The starting design is a 65-residue minibinder that lays two helices against a mostly helical face of its target, a bacterial NifU-like protein involved in Fe-S cluster formation.

Target: MTNNTPSENSPRPPEDDPLFGRMNDPTAAAVIKGGCGDEMEFYLYIQNDRIVDIRYYTEGCDNTRASAQAVARRAKGLAITDALAISAGDIIRSGECDPAAGRHCAILAVTTFYRAVADYLLMP

Starting design: MRKISREEARELARFFARTARELLRFFGPDDEDVRFFLSVFSEIMERIDEENGNGDEALEAFLAA

Co-folded model of the target and the binder:
């Protein structure tokens, strides 16, 4: 079986996802540890209230990585107010994570993202 | 220095409320992850109230949604 098989399957770990990783000098960031021990990190680069770039990092399970990726891909390029419309329900319904086993992962990802946005809006 | 406006606080609360209602509909009020989501929202509302007193407006938007 060749390595570069298309990633149609269940959420694949995003080894080569350009949005995976941490960001130096982000405009805003948040880190939250979920109940299962997974830690979720979001890093935002915001200009003129628009998310110009976004990164996520987690050492969590495949569902956690897929959920973070789904949030990041939706948020990149959006104005803050449009990006806040991203909901955990949307992630779950999309099939990007397991709709049963990945529910808490989707919630963790959206919660962490919302917190990063809130921290930006509340910066002194 | 950036301060969240009253309108921005209401909008943040509205989107939190939308997600919360979806989660409550799907999982119920006793779900541990739903409670966690709401606790983060409460923390953010406290920070808004501390900075400029817009927490009441955000809470009103949350309850109205």
């Amino acid at each position: 079986m060749t390595n570069n098989t298309p990633s149609e399957n269940s959420p694949r770990p995003p080894e080569d996802d350009p949005l995976f990783g941490r960001m130096n000098d982000p405009t805003a960031a948040a880190v939250i540890k979920g109940g299962c021990g997974d830690e979720m990190e979001f890093y935002l680069y915001i200009q003129n209230d628009r998310i110009v770039d976004i990164r996520y990092y987690t050492e969590g399970c495949d569902n956690t990585r897929a959920s973070a990726q789904a949030v990041a891909r939706r948020a990149k390029g959006l104005a803050i107010t449009d990006a806040l419309a991203i909901s955990a329900g949307d992630i779950i319904r999309s099939g990007e994570c397991d709709p049963a086993a990945g529910r808490h992962c989707a919630i963790l990802a959206v919660t962490t993202f919302y917190r990063a946005v809130a921290d930006y809006l509340l910066m002194p | 220095m950036r301060k969240i406006s009253r309108e921005e606080a209401r909008e943040l609360a509205r989107f939190f409320a939308r997600t919360a209602r979806e989660l409550l509909r799907f999982f119920g009020p006793d779900d541990e992850d739903v409670r966690f989501f709401l606790s983060v929202f409460s923390e953010i509302m406290e920070r808004i109230d501390e900075e400029n007193g817009n927490g009441d407006e955000a809470l009103e938007a949350f309850l109205a949604a």

The binder's first helix runs past target Leu84, Ala85, Tyr114 and Arg93. Its second covers target Ile107, Thr111 and Ala118 and reaches Leu122. All structures and effects on binding described here are computed, with none measured. Each step alters the parent sequence, the best design so far, and is compared with it. Swapped residues always belong to the binder.

## Step 1

Problem: What follows from methionine in place of Arg18, asparagine in place of Glu22 and threonine in place of Asp33?

Solution: The variant scores below the parent sequence, which stays. No reliable pose emerges. In the parent, Arg18 hydrogen-bonds to the target's Ala85 backbone, Glu22 bonds to target Ser87 and Arg93, and Asp33 rests on target His104 and Ile107. Removing three charges may disrupt this polar network, but no swap can be singled out.

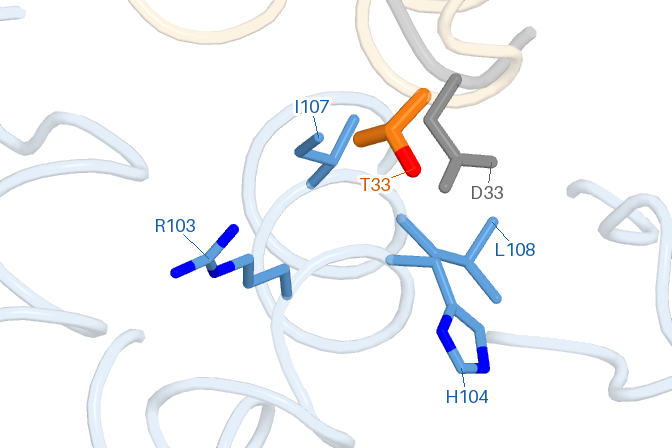
Threonine in place of Asp33, laid onto the earlier pose near target Arg103, His104 and Ile107, with the old side chain gray, the new orange and target residues blue. Throughout, dashed lines are the polar contacts of just the one model drawn; the text goes by what most predictions agree on, which may be fewer bonds.

## Step 2

Problem: How does the design fare with lysine in place of Leu24 and valine in place of Ile48?

Solution: It scores about level, so the parent sequence is kept. Neither residue at position 24 touches the target consistently, and valine meets target Leu122 as isoleucine does, suggesting that one carbon is dispensable there. Binder Glu11 loses contact with target Thr81.

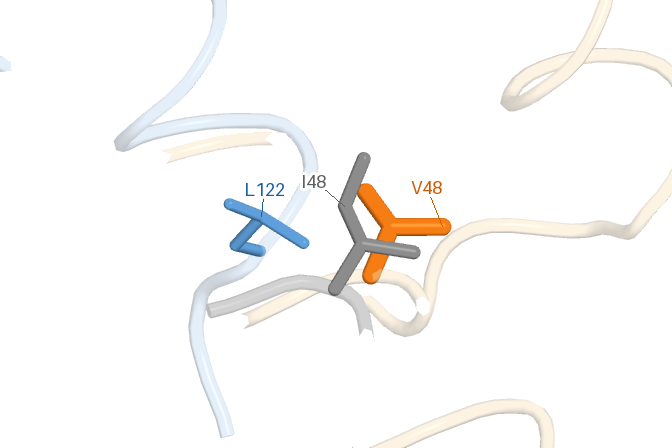
Valine in place of Ile48, beside target Leu122.

## Step 3

Problem: What is the effect of glycine in place of Phe15?

Solution: This swap is predicted to strengthen binding and enters the parent sequence. The ring's packing against target Leu84 and Ala85 gives way to a backbone hydrogen bond with target Tyr114. Binder Glu22 and Asp33 gain hydrogen bonds to the target's Gly89 backbone and His104, respectively, while binder Met1 and Phe27 lose contacts. Glycine usually destabilizes helices, but here removing a bulky ring may let the helix settle closer.

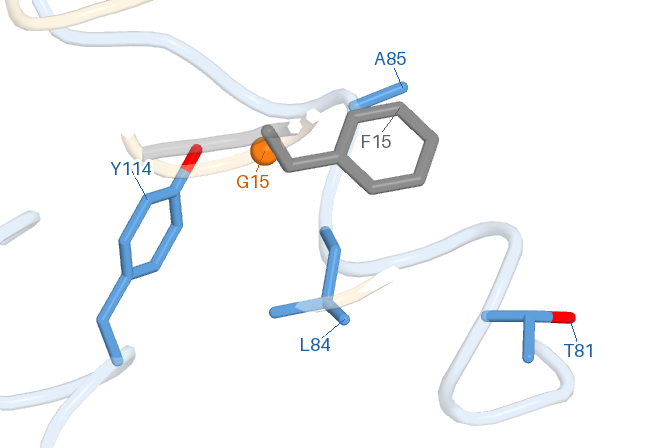
Glycine in place of Phe15, near target Leu84, Ala85 and Tyr114.

## Step 4

Problem: What happens with proline in place of Arg2 and tyrosine in place of Asp33?

Solution: The pair is expected to reduce affinity sharply and is dropped. Its placement on the target is uncertain. In the parent sequence, Arg2 forms a salt bridge with target Asp49, which proline cannot make, and Asp33 hydrogen-bonds to target His104. Either change could matter.

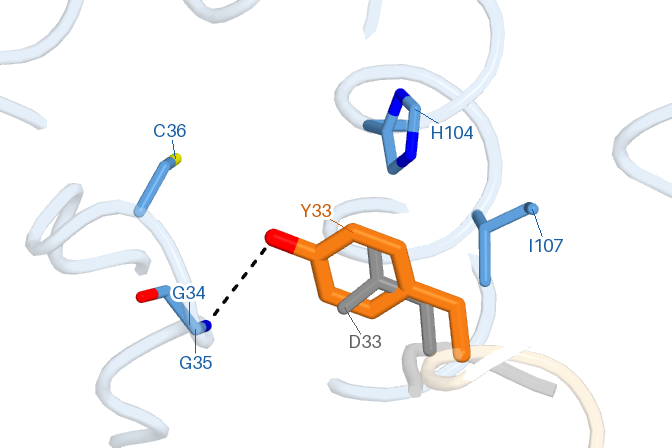
Tyrosine in place of Asp33, near target Cys36, His104 and Ile107.

## Step 5

Problem: What comes of methionine in place of Arg2, glutamine in place of Asp33 and threonine in place of Arg47?

Solution: The result scores far below the parent sequence and is discarded. Again the model finds no dependable pose. The same two polar contacts are at stake, along with Arg47's packing against target Leu122, which short threonine may not reach. Their separate costs are unknown.

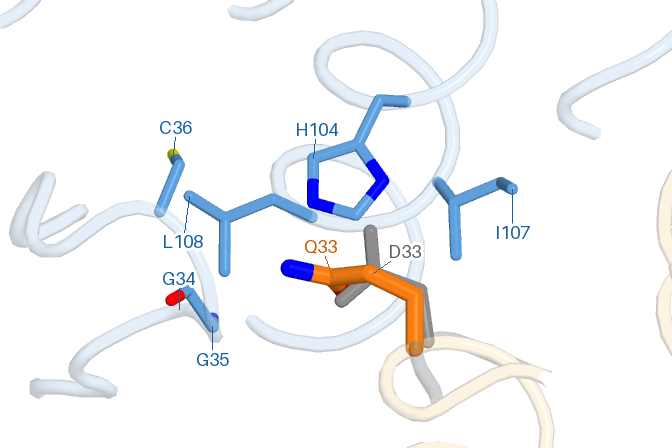
Glutamine in place of Asp33, near target Cys36, His104 and Ile107.

## Step 6

Problem: How do leucine in place of Glu8 and isoleucine in place of Phe16 affect the design?

Solution: Together they are predicted to weaken binding, and neither is kept. Leucine still touches target Leu121 and removes a negative charge near target Asp49. Isoleucine still meets target Tyr114, and binder Asp31 gains a salt bridge with target Arg103. These contacts do not explain the decline, though branched isoleucine may fit against tyrosine less well than a flat ring.

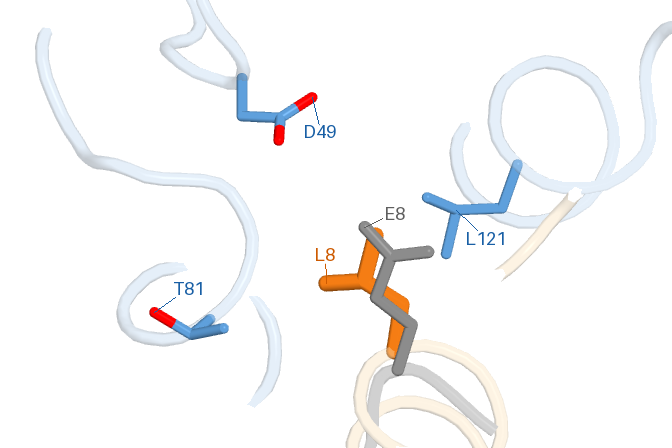
Leucine in place of Glu8, near target Asp49, Thr81 and Leu121.

## Step 7

Problem: What about isoleucine in place of both Phe16 and Arg18?

Solution: The parent sequence stands, as this variant scores below it. Ile16 stays against target Tyr114, while position 18 leaves target Ala85 and only grazes target Ser87. Two declines sharing Ile16 suggest a preference for phenylalanine, although that swap is never tested alone.

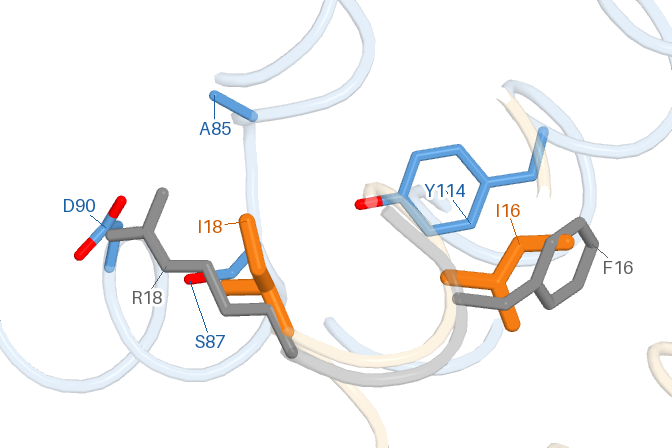
Isoleucine in place of Arg18 and Phe16, near target Ala85, Ser87 and Tyr114.

## Step 8

Problem: What results from glutamate in place of Arg18 and tryptophan in place of Leu23?

Solution: Predicted binding weakens greatly, and both swaps are left behind. With no trustworthy pose, the explanation is tentative. Glutamate gives up arginine's contact with target Ala85 and might be repelled by target Asp90, while tryptophan may crowd the spot where leucine fits against target Ile107.

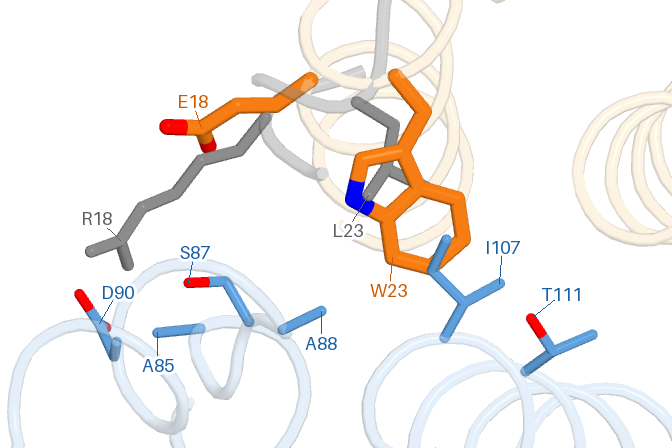
Tryptophan in place of Leu23 and glutamate in place of Arg18, near target Ala85, Asp90 and Ile107.

## Step 9

Problem: How does the design respond to aspartate in place of Glu22 and leucine in place of Asp33?

Solution: These swaps are expected to reduce affinity and are not adopted. Aspartate keeps the salt bridge with target Arg93 but loses the hydrogen bonds to target Ser87 and Gly89, probably because it is shorter. Leucine packs against target His104 and Ile107 without hydrogen bonding. Binder Gly15 also loses its bond to target Tyr114. The right charge at position 22 may not suffice without the reach.

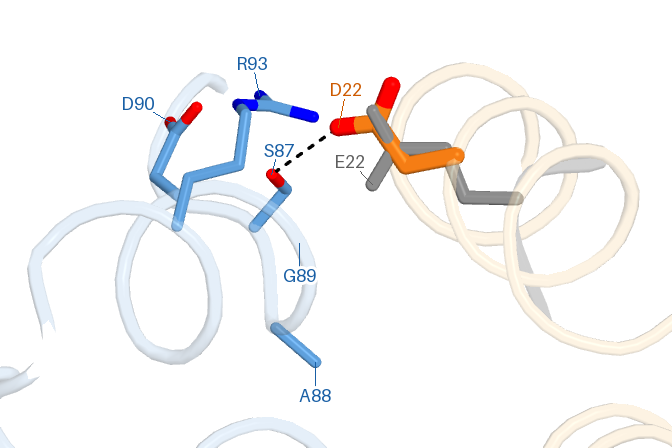
Aspartate in place of Glu22, near target Ser87, Gly89 and Arg93.

## Step 10

Problem: What do methionine in place of Phe26, threonine in place of Ile44 and valine in place of Ile48 do together?

Solution: They score above the parent sequence, and all three are carried forward. Flexible methionine reaches target Ile92, whereas Phe26 has no lasting partner, and binder Phe27 regains contact with that same residue. Thr44 only brushes target Ala118, on which isoleucine packs, and Val48 still meets target Leu122. Better hydrophobic cover of Ile92 is a plausible cause, but no swap is isolated.

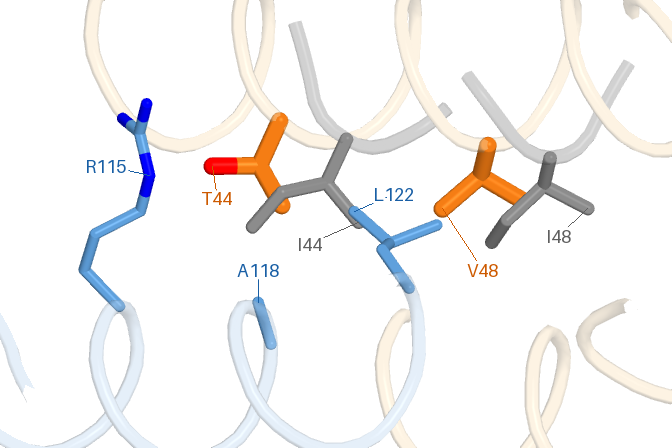
Threonine in place of Ile44 and valine in place of Ile48, near target Arg115, Ala118 and Leu122.

## Step 11

Problem: What follows from tyrosine in place of Gly15, histidine in place of Glu22 and lysine in place of Met26?

Solution: A large loss of affinity is expected, so the parent sequence remains. The pose is unresolved, and each swap is suspect. Tyrosine restores bulk where removing it helps, histidine cannot reproduce the salt bridge with target Arg93, and lysine puts a charge where methionine covers target Ile92.

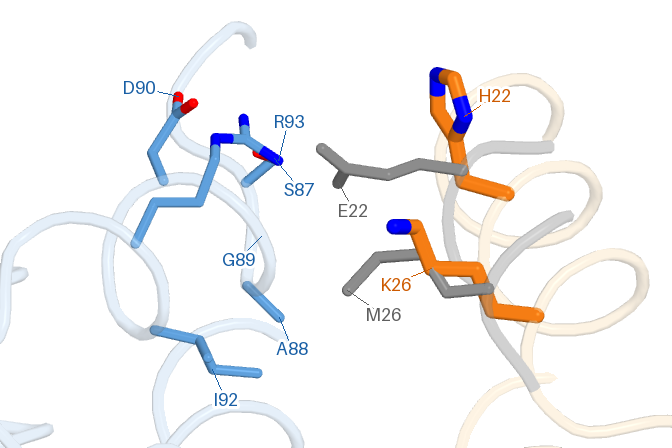
Histidine in place of Glu22 and lysine in place of Met26, near target Ser87, Ile92 and Arg93.

## Step 12

Problem: What does methionine in place of Phe36 do?

Solution: Predicted binding is essentially unchanged, and phenylalanine stays. The ring touches target Ile32, Leu108 and Thr111, whereas methionine touches target Ile107 and Leu108. Binder Val40 also picks up target Arg115. This patch seems to accept either hydrophobic shape.

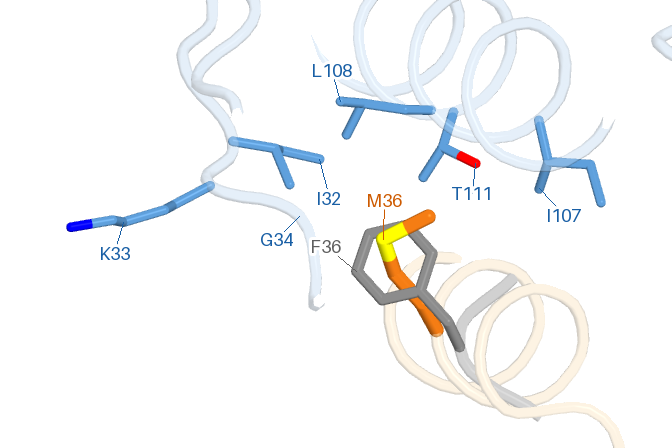
Methionine in place of Phe36, near target Ile32, Ile107, Leu108 and Thr111.

## Step 13

Problem: How does phenylalanine in place of Asp33 compare?

Solution: It scores on a par with the parent sequence and is not taken up. Aspartate's salt bridge with target Arg103 goes, but the ring still lies against target His104 and Ile107, perhaps compensating through packing. Neither bulk nor lost charge at position 33 is therefore enough to explain the earlier declines.

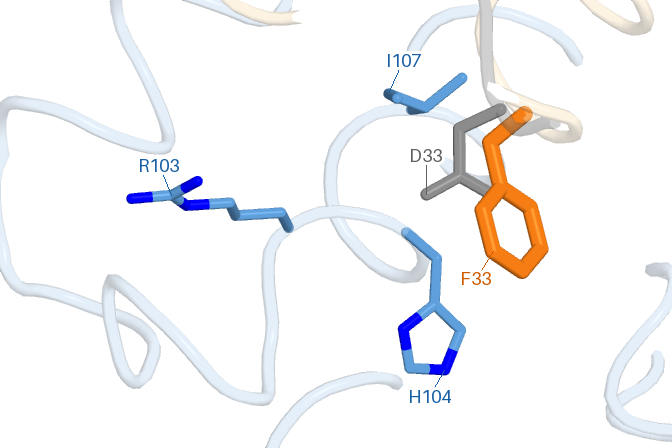
Phenylalanine in place of Asp33, near target Arg103, His104 and Ile107.

## Step 14

Problem: What happens with tyrosine in place of Phe27 and glutamine in place of Glu51?

Solution: The pair is expected to enhance affinity and joins the parent sequence. Tyrosine preserves the ring's packing on target Ile92 and Arg103. Glu51 only skims target Leu122, but glutamine packs against it and hydrogen-bonds to its backbone. An amide can donate a hydrogen bond where a carboxylate cannot, which may explain the gain, though tyrosine could contribute.

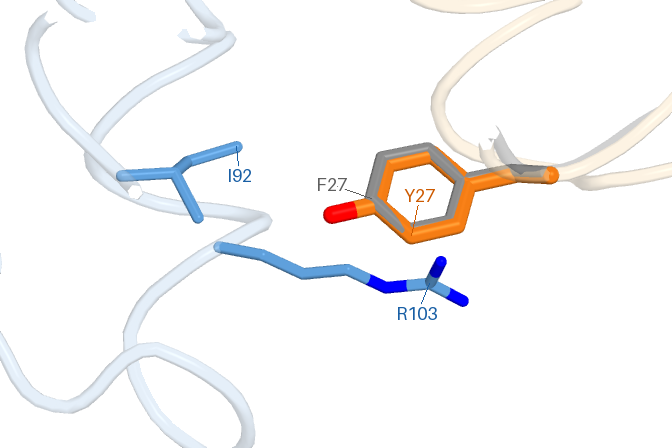
Tyrosine in place of Phe27, beside target Ile92 and Arg103.

## Step 15

Problem: What is the effect of threonine in place of Glu8, phenylalanine in place of Leu12 and valine in place of Thr44?

Solution: This combination scores far below the parent sequence and is set aside. Thr8 loses target Leu121, Phe12 adds target Val117 to leucine's partners, and Val44 packs on target Ala118. Farther along, binder Arg18 leaves target Ala85, and binder Thr19 loses its hydrogen bond to the target's Ala88 backbone. The larger ring may be levering the first helix away.

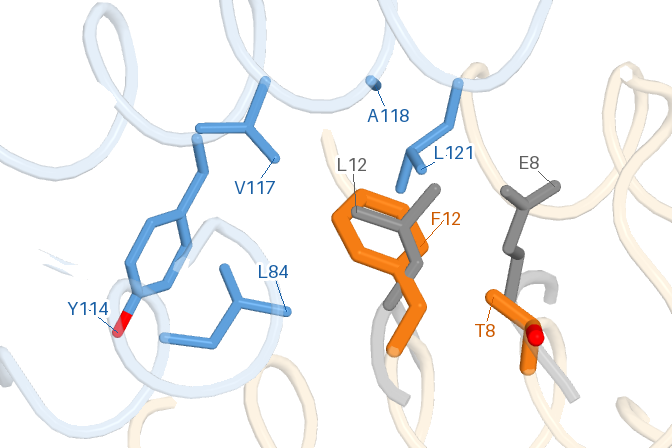
Phenylalanine in place of Leu12 and threonine in place of Glu8, near target Leu84, Val117 and Leu121.

## Step 16

Problem: What comes of tryptophan in place of Met1 and glutamate in place of Tyr27?

Solution: The swaps are predicted to weaken binding and are not retained. Tryptophan touches target Pro124 as methionine does. Glutamate forms a salt bridge with target Arg103 but abandons target Ile92, and binder Arg18 and Thr19 also lose contacts. An exposed charge pair may be poor compensation for aromatic packing.

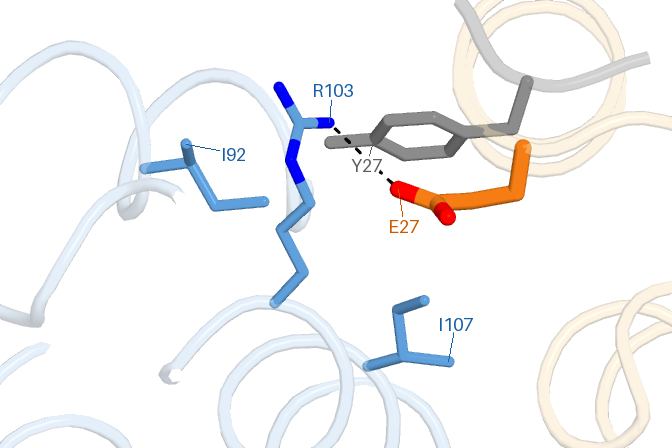
Glutamate in place of Tyr27, near target Ile92, Arg103 and Ile107.

## What the predictions favor

The best design comes from step 14. It carries Gly15, Met26, Tyr27, Thr44, Val48 and Gln51, scores far above the start and has a confidently modelled interface.

Final design: MRKISREEARELARGFARTARELLRMYGPDDEDVRFFLSVFSETMERVDEQNGNGDEALEAFLAA

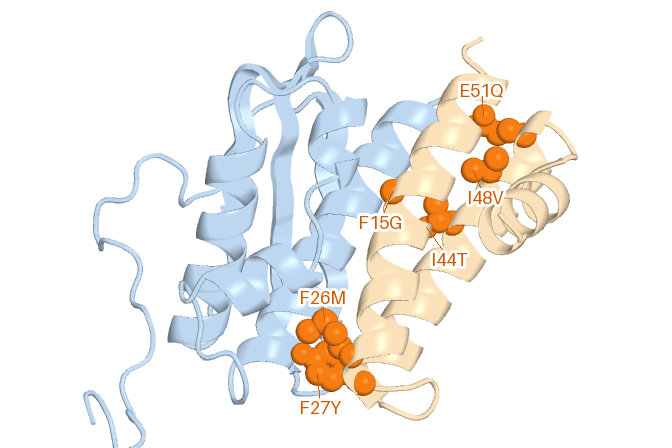
The final complex, with the target pale blue, the binder pale orange and side chains that differ from the start as orange spheres.

The predictions favor a first helix with room to sit close. Glycine at binder position 15 is the only gain traced to a single swap. Around it, binder Leu12, Phe16 and Leu23 cover target Leu84, Tyr114 and Ile107, while binder Thr19 supplies hydrogen bonds. Glutamate at 22 offers both charge and reach toward target Ser87, Gly89 and Arg93. Methionine at 26 and an aromatic ring at 27 suit target Ile92.

On the second helix, binder Phe36, Phe37 and Val40 form a hydrophobic face over target Thr111, Glu43 and Arg47 pair with target Arg115 and Asp119, and an amide at 51 suits the target's Leu122 backbone. Position 33 tolerates phenylalanine, and position 36 methionine.

The predictions argue against bulk at binder position 15. More tentatively, since these swaps come in groups, they disfavor large rings at 12 and 23, isoleucine at 16, replacing Arg2, Arg18 or Glu22, and charges at 26 or 27.